Side-chain substitutions in a minibinder against stage V sporulation protein S

The target is bacterial stage V sporulation protein S, and the sequence used may represent one domain of it. The site is a mostly helical surface, rich in alanine and glycine and bordered by a strand and loops near the N-terminus. Every statement about binding, contacts included, comes from computed structures, and nothing is measured.

Target sequence: MEMLKVSANSNPKSVAGALAAVLREEGSAELQSVGAGAVNQAVKAIAIVRGFVAPNGMDLITIPAFVEIEIGGEERTAIKFIIEQR

Starting design, a 91-residue minibinder: EVDYEAAYNKIFELVKEELGDEEVAKKMVKAVAEVLEKYRGMTLKEQLEEEEPDDALMEAQLNVAKENGLSAKQFQAAGGIVFDTLEEAAQ

Folding the sequences together gives this model.
């Protein structure tokens, strides 16, 4: 399953399009976000993709989870969004 | 009022640099331009009956990505350039 990284500067529409591609091909997807700005863009993208793929018959759920990642040798807490069809 | 030529040139150059592929960048710009020109030629009534412009742009870009074997990460990067540039031009 491909994980997409989201930043505070990500365009939510482009993230949504990438999510749609992964969802159409694999049936589920993950986003990774570090910091409040990235979380905001990730949530916006999830809201956008729900409307975009609804005509395809996809009904999505989103599960947020804490994960520890390493950036520049330092551990950081990120929020991962697991996106699945129900 | 919107300078579409400048926006398309910027999208082309930035996507070309991002993906390292001039032909894919051309296809992306062409697909985007075709969507936007369709909407500019419509009456208000026709626009209300059509797919939202953003959804049409997203689908056209996804078709280019699929036809050219772009990864989801490459698509996200190219799509960011497209939408950011169009949003800047609309301001």
């Amino acid at each position: 399953m491909e994980m997409l990284k989201v930043s505070a500067n990500s365009n939510p529409k482009s993230v949504a399009g990438a999510l749609a591609a992964v969802l159409r091909e694999e049936g589920s997807a993950e986003l990774q976000s570090v910091g409040a700005g990235a979380v905001n863009q990730a949530v916006k993208a999830i809201a956008i993709v729900r409307g975009f793929v609804a005509p395809n018959g996809m009904d999505l759920i989103t599960i947020p989870a804490f994960v520890e990642i390493e950036i520049g040798g330092e551990e950081r807490t990120a929020i991962k969004f697991i996106i699945e069809q129900r | 009022e919107v300078d579409y030529e400048a926006a398309y040139n910027k999208i082309f150059e930035l996507v070309k640099e991002e993906l390292g592929d001039e032909e894919v960048a051309k296809k992306m710009v062409k697909a985007v331009a075709e969507v936007l020109e369709k909407y500019r030629g419509m009456t208000l009534k026709e626009q209300l009956e059509e797919e939202e412009p953003d959804d049409a742009l997203m689908e056209a870009q996804l078709n280019v990505a699929k036809e050219n074997g772009l990864s989801a990460k490459q698509f996200q990067a190219a799509g960011g350039i497209v939408f950011d540039t169009l949003e800047e031009a609309a301001q």

The binder initially meets the site with two helices. Its helix 4 lies across target Lys13, Ala16, Gly17, Ala21, Arg24 and Phe52. Its helix 5 contacts target Lys5, Asn11 and several residues from Lys13 to Ala18. All substitutions are in the binder, and each variant is made from, and ranked against, the best design so far.

Trial 1. The substitution p.Met58Trp replaces a helix 4 methionine that rests against target Ala16, Gly17 and Phe52. The predicted verdict is a severely impaired binder. The variant cannot be placed reliably on the target, so its contacts are unknown. A rigid indole may be too bulky where the two helices approach closely.

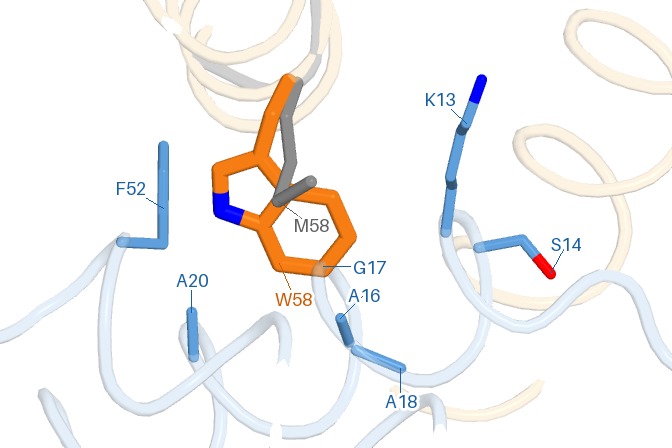
Close-up of p.Met58Trp laid onto the earlier pose, with the old side chain gray, the new one orange and target residues, including Ala16, Gly17 and Phe52, blue. These views use one predicted model apiece and draw its polar contacts as dashes; the text counts only contacts that most of the models share.

Trial 2. Here p.Glu59Arg is examined, at a helix 4 glutamate that forms a salt bridge with target Arg24 and touches Phe52. Predicted binding is greatly diminished. The new arginine still touches Phe52 but puts its positive charge near Arg24, probably turning an attraction into a repulsion.

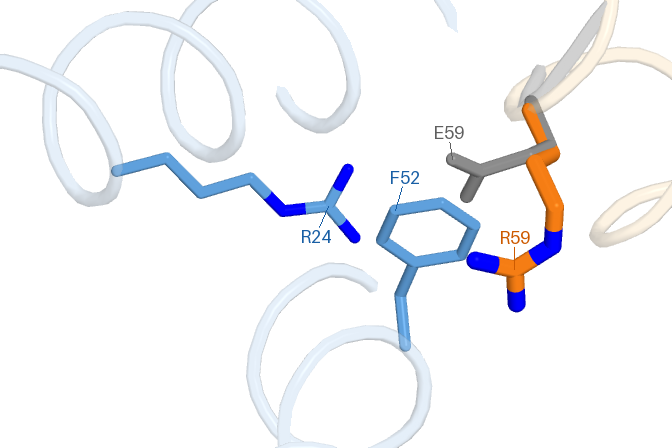
Close-up of p.Glu59Arg with target Arg24 and Phe52.

Trial 3. With p.Glu59Ala, the same partner of target Arg24 and Phe52 is cut back to a methyl group. Applied to the best design so far, this is predicted to disfavor binding strongly. No dependable pose emerges. Since alanine is uncharged, the result suggests that losing the glutamate is costly even without added repulsion.

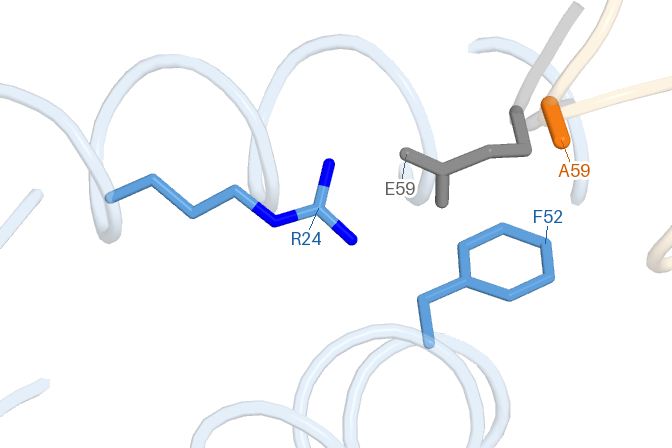
Close-up of p.Glu59Ala with target Arg24 and Phe52.

Trial 4. The substitution p.Met58Gln puts an amide in place of the thioether lying on target Ala16, Gly17 and Phe52. The computed effect is highly unfavorable, and the binder's position becomes uncertain. Glutamine is close to methionine in size, so its polarity is the likely problem on this nonpolar patch.

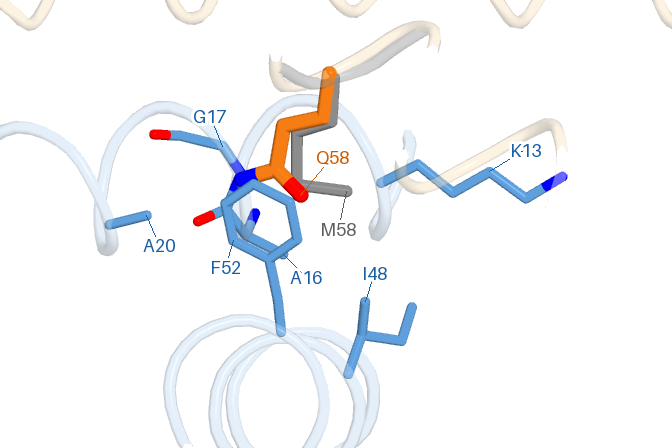
Close-up of p.Met58Gln laid onto the earlier pose, with target Ala16, Gly17, Ile48 and Phe52.

Trial 5. In p.Leu62Phe, a ring replaces the helix 4 leucine that contacts target Ala21 and Phe52. The predicted verdict is an impaired binder. Phe62 keeps Ala21 but loses Phe52. Binder Met58 also loses target Ala16 and binder Glu59 loses Phe52, while binder Phe75 gains Ala21. The larger side chain appears to disturb the fit of its neighbors.

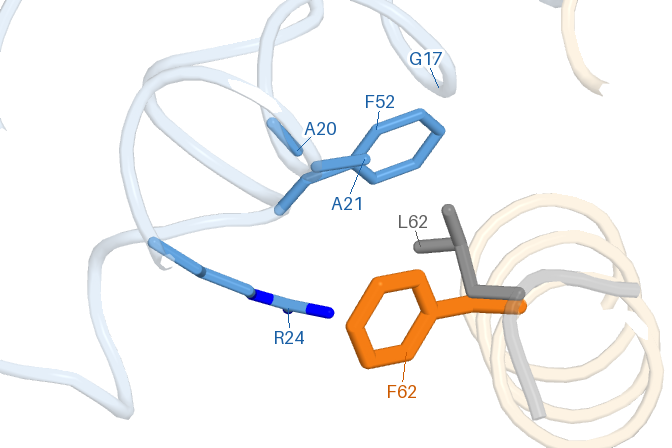
Close-up of p.Leu62Phe with target Ala20, Ala21 and Phe52.

Trial 6. Here p.Asp54Gly is examined, at a helix 4 aspartate that lies against target Lys13 and pairs with its charge. Modelled binding is diminished. Glycine makes no lasting contact, although binder Met58 now touches Lys13 and binder Phe83 reaches target Ser14. The lost salt bridge is a probable cause, and glycine may also loosen the helix.

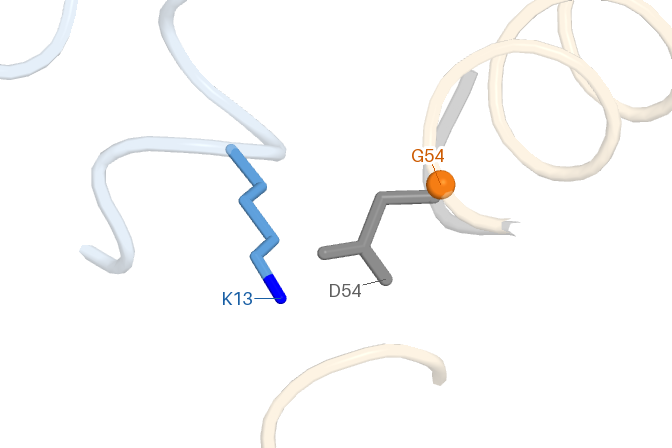
Close-up of p.Asp54Gly with target Lys13.

Trial 7. The substitution p.Gln76Tyr falls in helix 5. The glutamine hydrogen-bonds to the backbone of target Lys5, shares a backbone hydrogen bond with Ser14, and sits against Val15 and Ala18. The change is predicted to disfavor binding strongly. No reliable complex results, plausibly because tyrosine is too large and cannot reproduce the amide's bonding geometry.

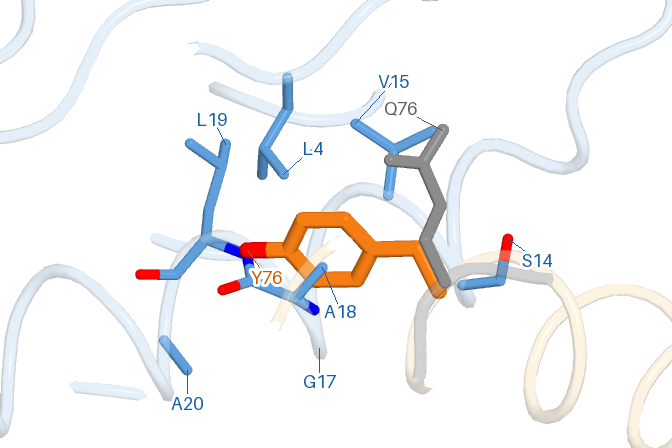
Close-up of p.Gln76Tyr laid onto the earlier pose, with target Leu4, Ser14, Val15 and Ala18.

Trial 8. With p.Lys73Trp, tryptophan replaces a helix 5 lysine that only grazes target Glu2, Met3 and Leu4. The computed effect is highly unfavorable, and the binder has no well-defined placement. The lysine's faint contacts do not explain so large a loss.

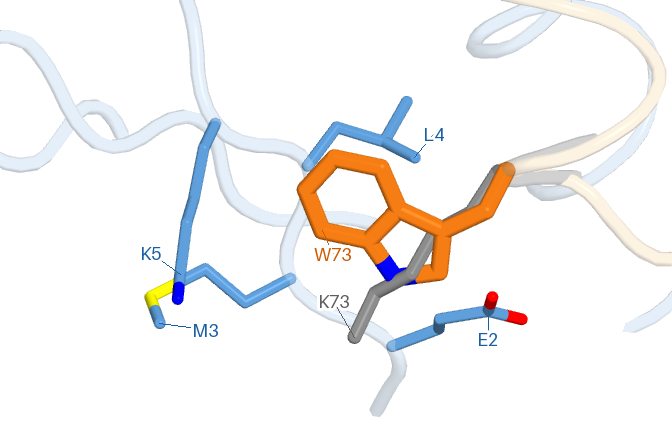
Close-up of p.Lys73Trp with target Glu2, Met3, Leu4 and Lys5.

Trial 9. The substitution p.Met58Val sets a short, branched side chain where methionine meets target Ala16, Gly17 and Phe52. The predicted verdict is a severely impaired binder, with no trustworthy pose. Valine is nonpolar but has less reach and suits helices less well. Together with tryptophan and glutamine, it suggests that the position needs length, flexibility and nonpolar character at once.

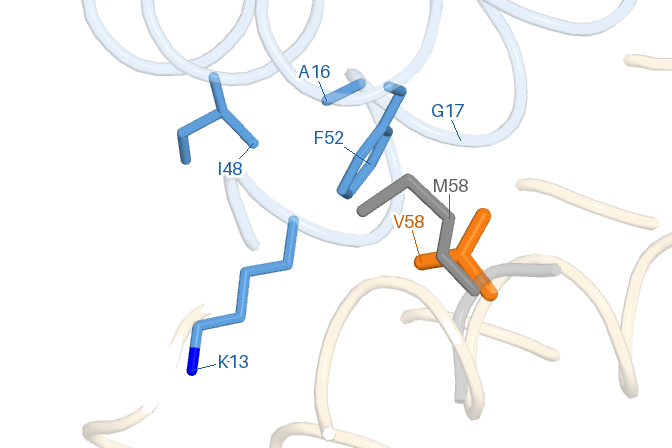
Close-up of p.Met58Val with target Ala16, Gly17, Ile48 and Phe52.

Trial 10. Here p.Gln76Ala is examined, at the glutamine bonded to target Lys5 and Ser14. Predicted binding is greatly diminished, and the arrangement of the complex is unresolved. Alanine is unlikely to clash, so the glutamine's own hydrogen bonding and packing appear to matter.

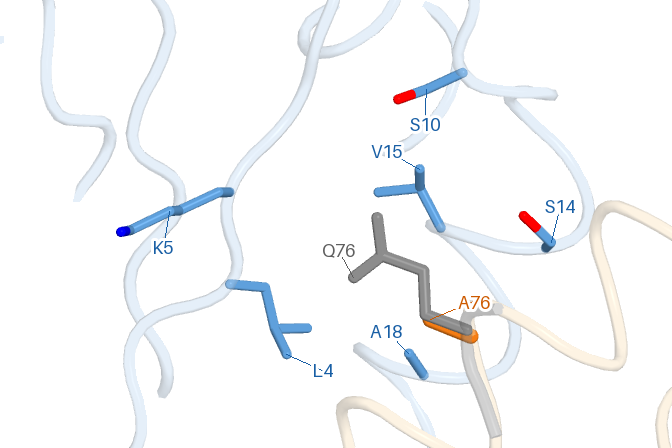
Close-up of p.Gln76Ala laid onto the earlier pose, with target Lys5, Ser14, Val15 and Ala18.

Trial 11. In p.Gln76Lys, an amine replaces the amide beside target Lys5, Ser14, Val15 and Ala18. Applied to the best design so far, still the starting one, it is expected to disfavor binding strongly. The new contacts cannot be assigned. Lysine has the length, but its charged tip cannot accept a hydrogen bond and may be costly to bury.

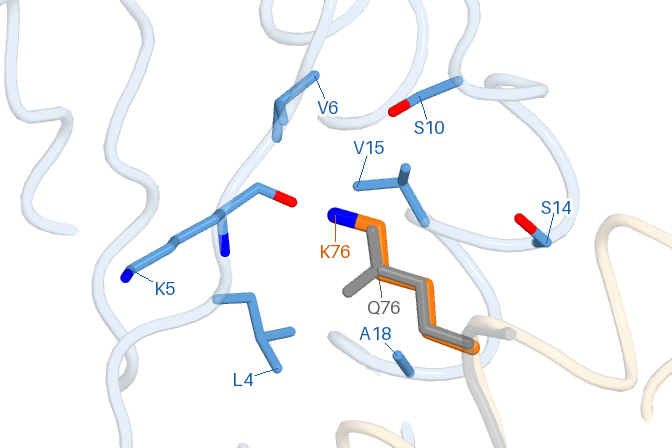
Close-up of p.Gln76Lys laid onto the earlier pose, with target Lys5, Ser14, Val15 and Ala18.

Trial 12. The substitution p.Asp55Phe replaces a helix 4 aspartate that leans on target Phe52. The computed effect is favorable, and the variant becomes the best design so far. Phe55 covers both target Gly51 and Phe52, a nonpolar surface that probably suits a ring better than a carboxylate. Elsewhere, binder Leu48 gains a backbone hydrogen bond with target Lys13, binder Leu62 trades target Ala21 for Gly17, and binder Glu87 loses its salt bridge to Lys13.

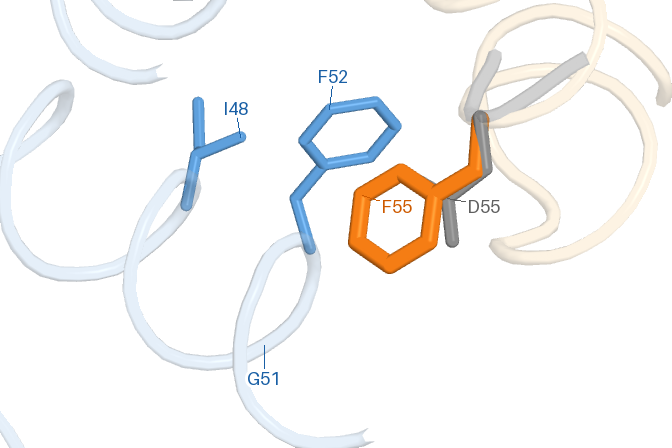
Close-up of p.Asp55Phe with target Ile48, Gly51 and Phe52.

Trial 13. With Phe55 carried forward, p.Gln76Ile puts a branched hydrocarbon in place of the glutamine bonded to target Lys5 and Ser14. The predicted verdict is a severely impaired binder. The binder shifts, leaving Ile76 against target Val43, while binder Met58 and Leu62 lose target Ala16 and Gly17, respectively. The glutamine's hydrogen bonds may help hold the binder in register.

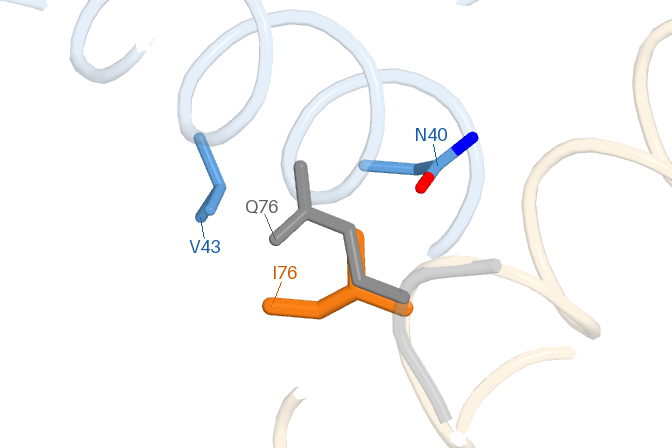
Close-up of p.Gln76Ile, the old binder laid onto the new pose, with target Asn40 and Val43.

Trial 14. Here p.Phe55Leu is examined, at the ring spanning target Gly51 and Phe52. Modelled binding is diminished, so Phe55 stays. Leucine touches only Phe52, as aspartate does at this position. Nonpolar character alone therefore seems insufficient, and the ring's advantage may lie in covering the flat surface at Gly51.

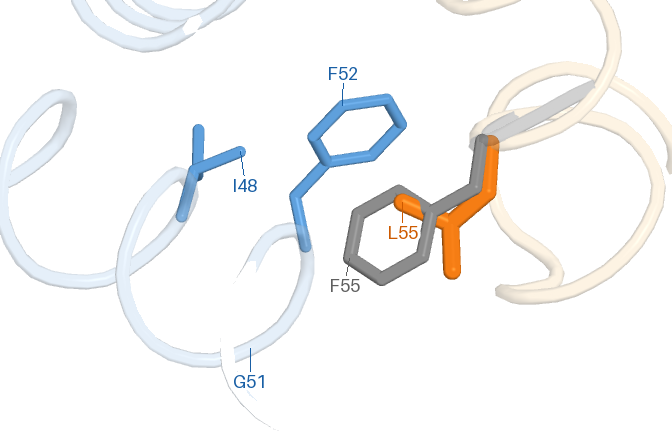
Close-up of p.Phe55Leu with target Ile48, Gly51 and Phe52.

Trial 15. The substitution p.Gln76Thr offers a hydroxyl where glutamine engages target Lys5, Ser14, Val15 and Ala18. It is predicted to disfavor binding strongly, and no credible pose is obtained. Threonine can form hydrogen bonds but is probably too short to reach the target strand. Like the other replacements here, it points to a need for both glutamine's length and its amide.

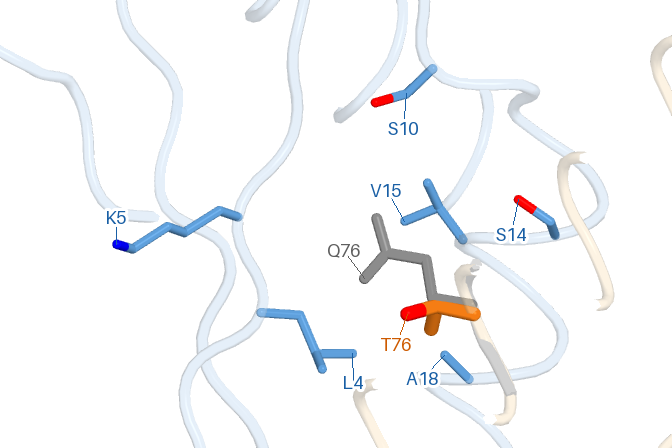
Close-up of p.Gln76Thr laid onto the earlier pose, with target Lys5, Ser14, Val15 and Ala18.

Trial 16. The substitution p.Met58Trp is now made alongside Phe55, in a design where the methionine contacts target Ala16, Ile48 and Phe52. The computed effect is highly unfavorable, and the placement is again uncertain. The neighboring ring apparently does nothing to make room for an indole.

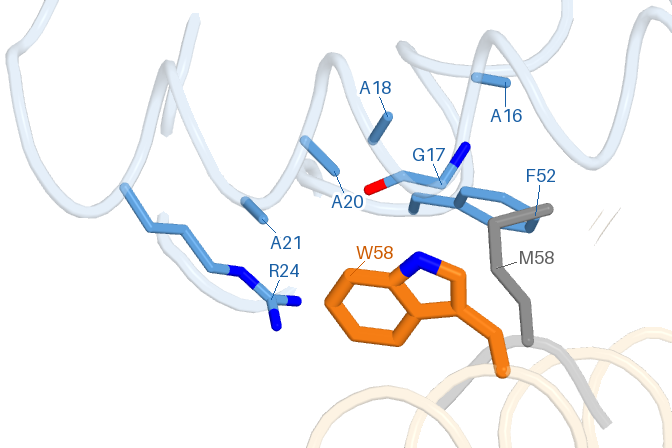
Close-up of p.Met58Trp with target Ala16, Gly17, Ala20 and Phe52.

Trial 17. In p.Phe75Leu, leucine replaces a helix 5 ring that lies over target Gly17 and Ala18. The predicted verdict is an improved binder, which becomes the best design so far. Leu75 touches only Ala18, but binder Leu62 gains target Ala20 and Ala21, and binder Glu87 recovers its salt bridge with target Lys13. The smaller side chain may let both helices settle more closely onto the target.

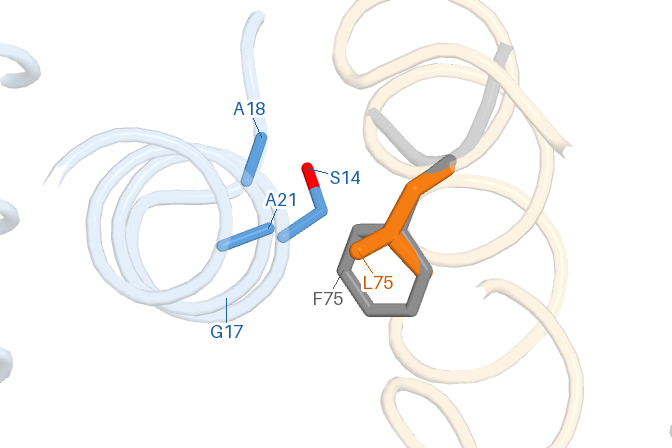
Close-up of p.Phe75Leu with target Ser14, Gly17, Ala18 and Ala21.

Trial 18. Here p.Leu48Glu is examined, at a helix 3 leucine joined to target Lys13 by a backbone hydrogen bond. Predicted binding is essentially unaffected, and the substitution is not carried forward. Glu48 has no persistent contact with the target, which suggests that this hydrogen bond contributes little.

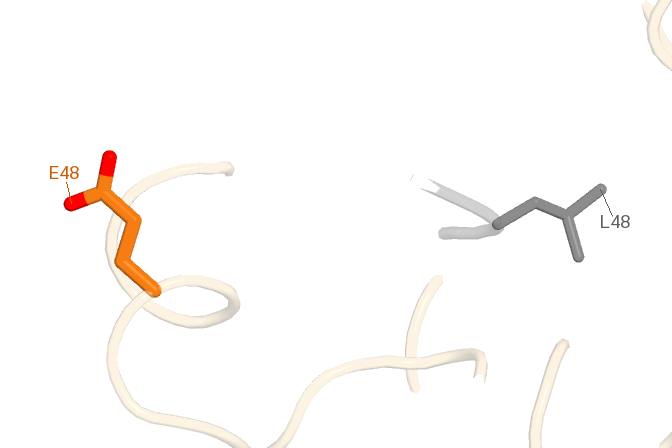
Close-up of p.Leu48Glu, the old binder laid onto the new pose, with no target residue near enough to be drawn.

The best design overall is p.Asp55Phe + p.Phe75Leu, which ranks far above the starting design in predicted binding and has a confidently modelled interface.

Final sequence: EVDYEAAYNKIFELVKEELGDEEVAKKMVKAVAEVLEKYRGMTLKEQLEEEEPDFALMEAQLNVAKENGLSAKQLQAAGGIVFDTLEEAAQ

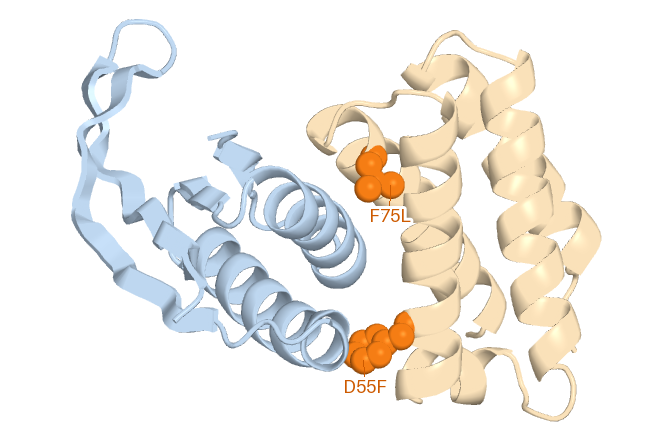
The whole final complex, with the target pale blue, the binder pale orange and the side chains of p.Asp55Phe + p.Phe75Leu as orange spheres.

Against this target, the predictions favor a closely fitted nonpolar center flanked by specific polar contacts. On binder helix 4, they favor an aromatic ring at position 55 over target Gly51 and Phe52, a flexible methionine at 58 against Ala16, Ile48 and Phe52, and leucine at 62 against Ala20, Ala21 and Phe52. Acidic side chains at binder positions 54 and 59 are preferred as partners for target Lys13 and Arg24.

On binder helix 5, the predictions favor leucine over phenylalanine at position 75. At 76 they favor glutamine, bonded to the backbone of target Lys5, over every alternative tried. Binder Phe83, Asp84 and Glu87 contact the target around Asn11 and Lys13, but their importance is untested. The changes to avoid, on these predictions, are aromatic bulk at binder positions 58, 62, 73 and 75, a short or polar side chain at 58, loss of either acid at 54 and 59, a positive charge facing target Arg24, and replacement of Gln76.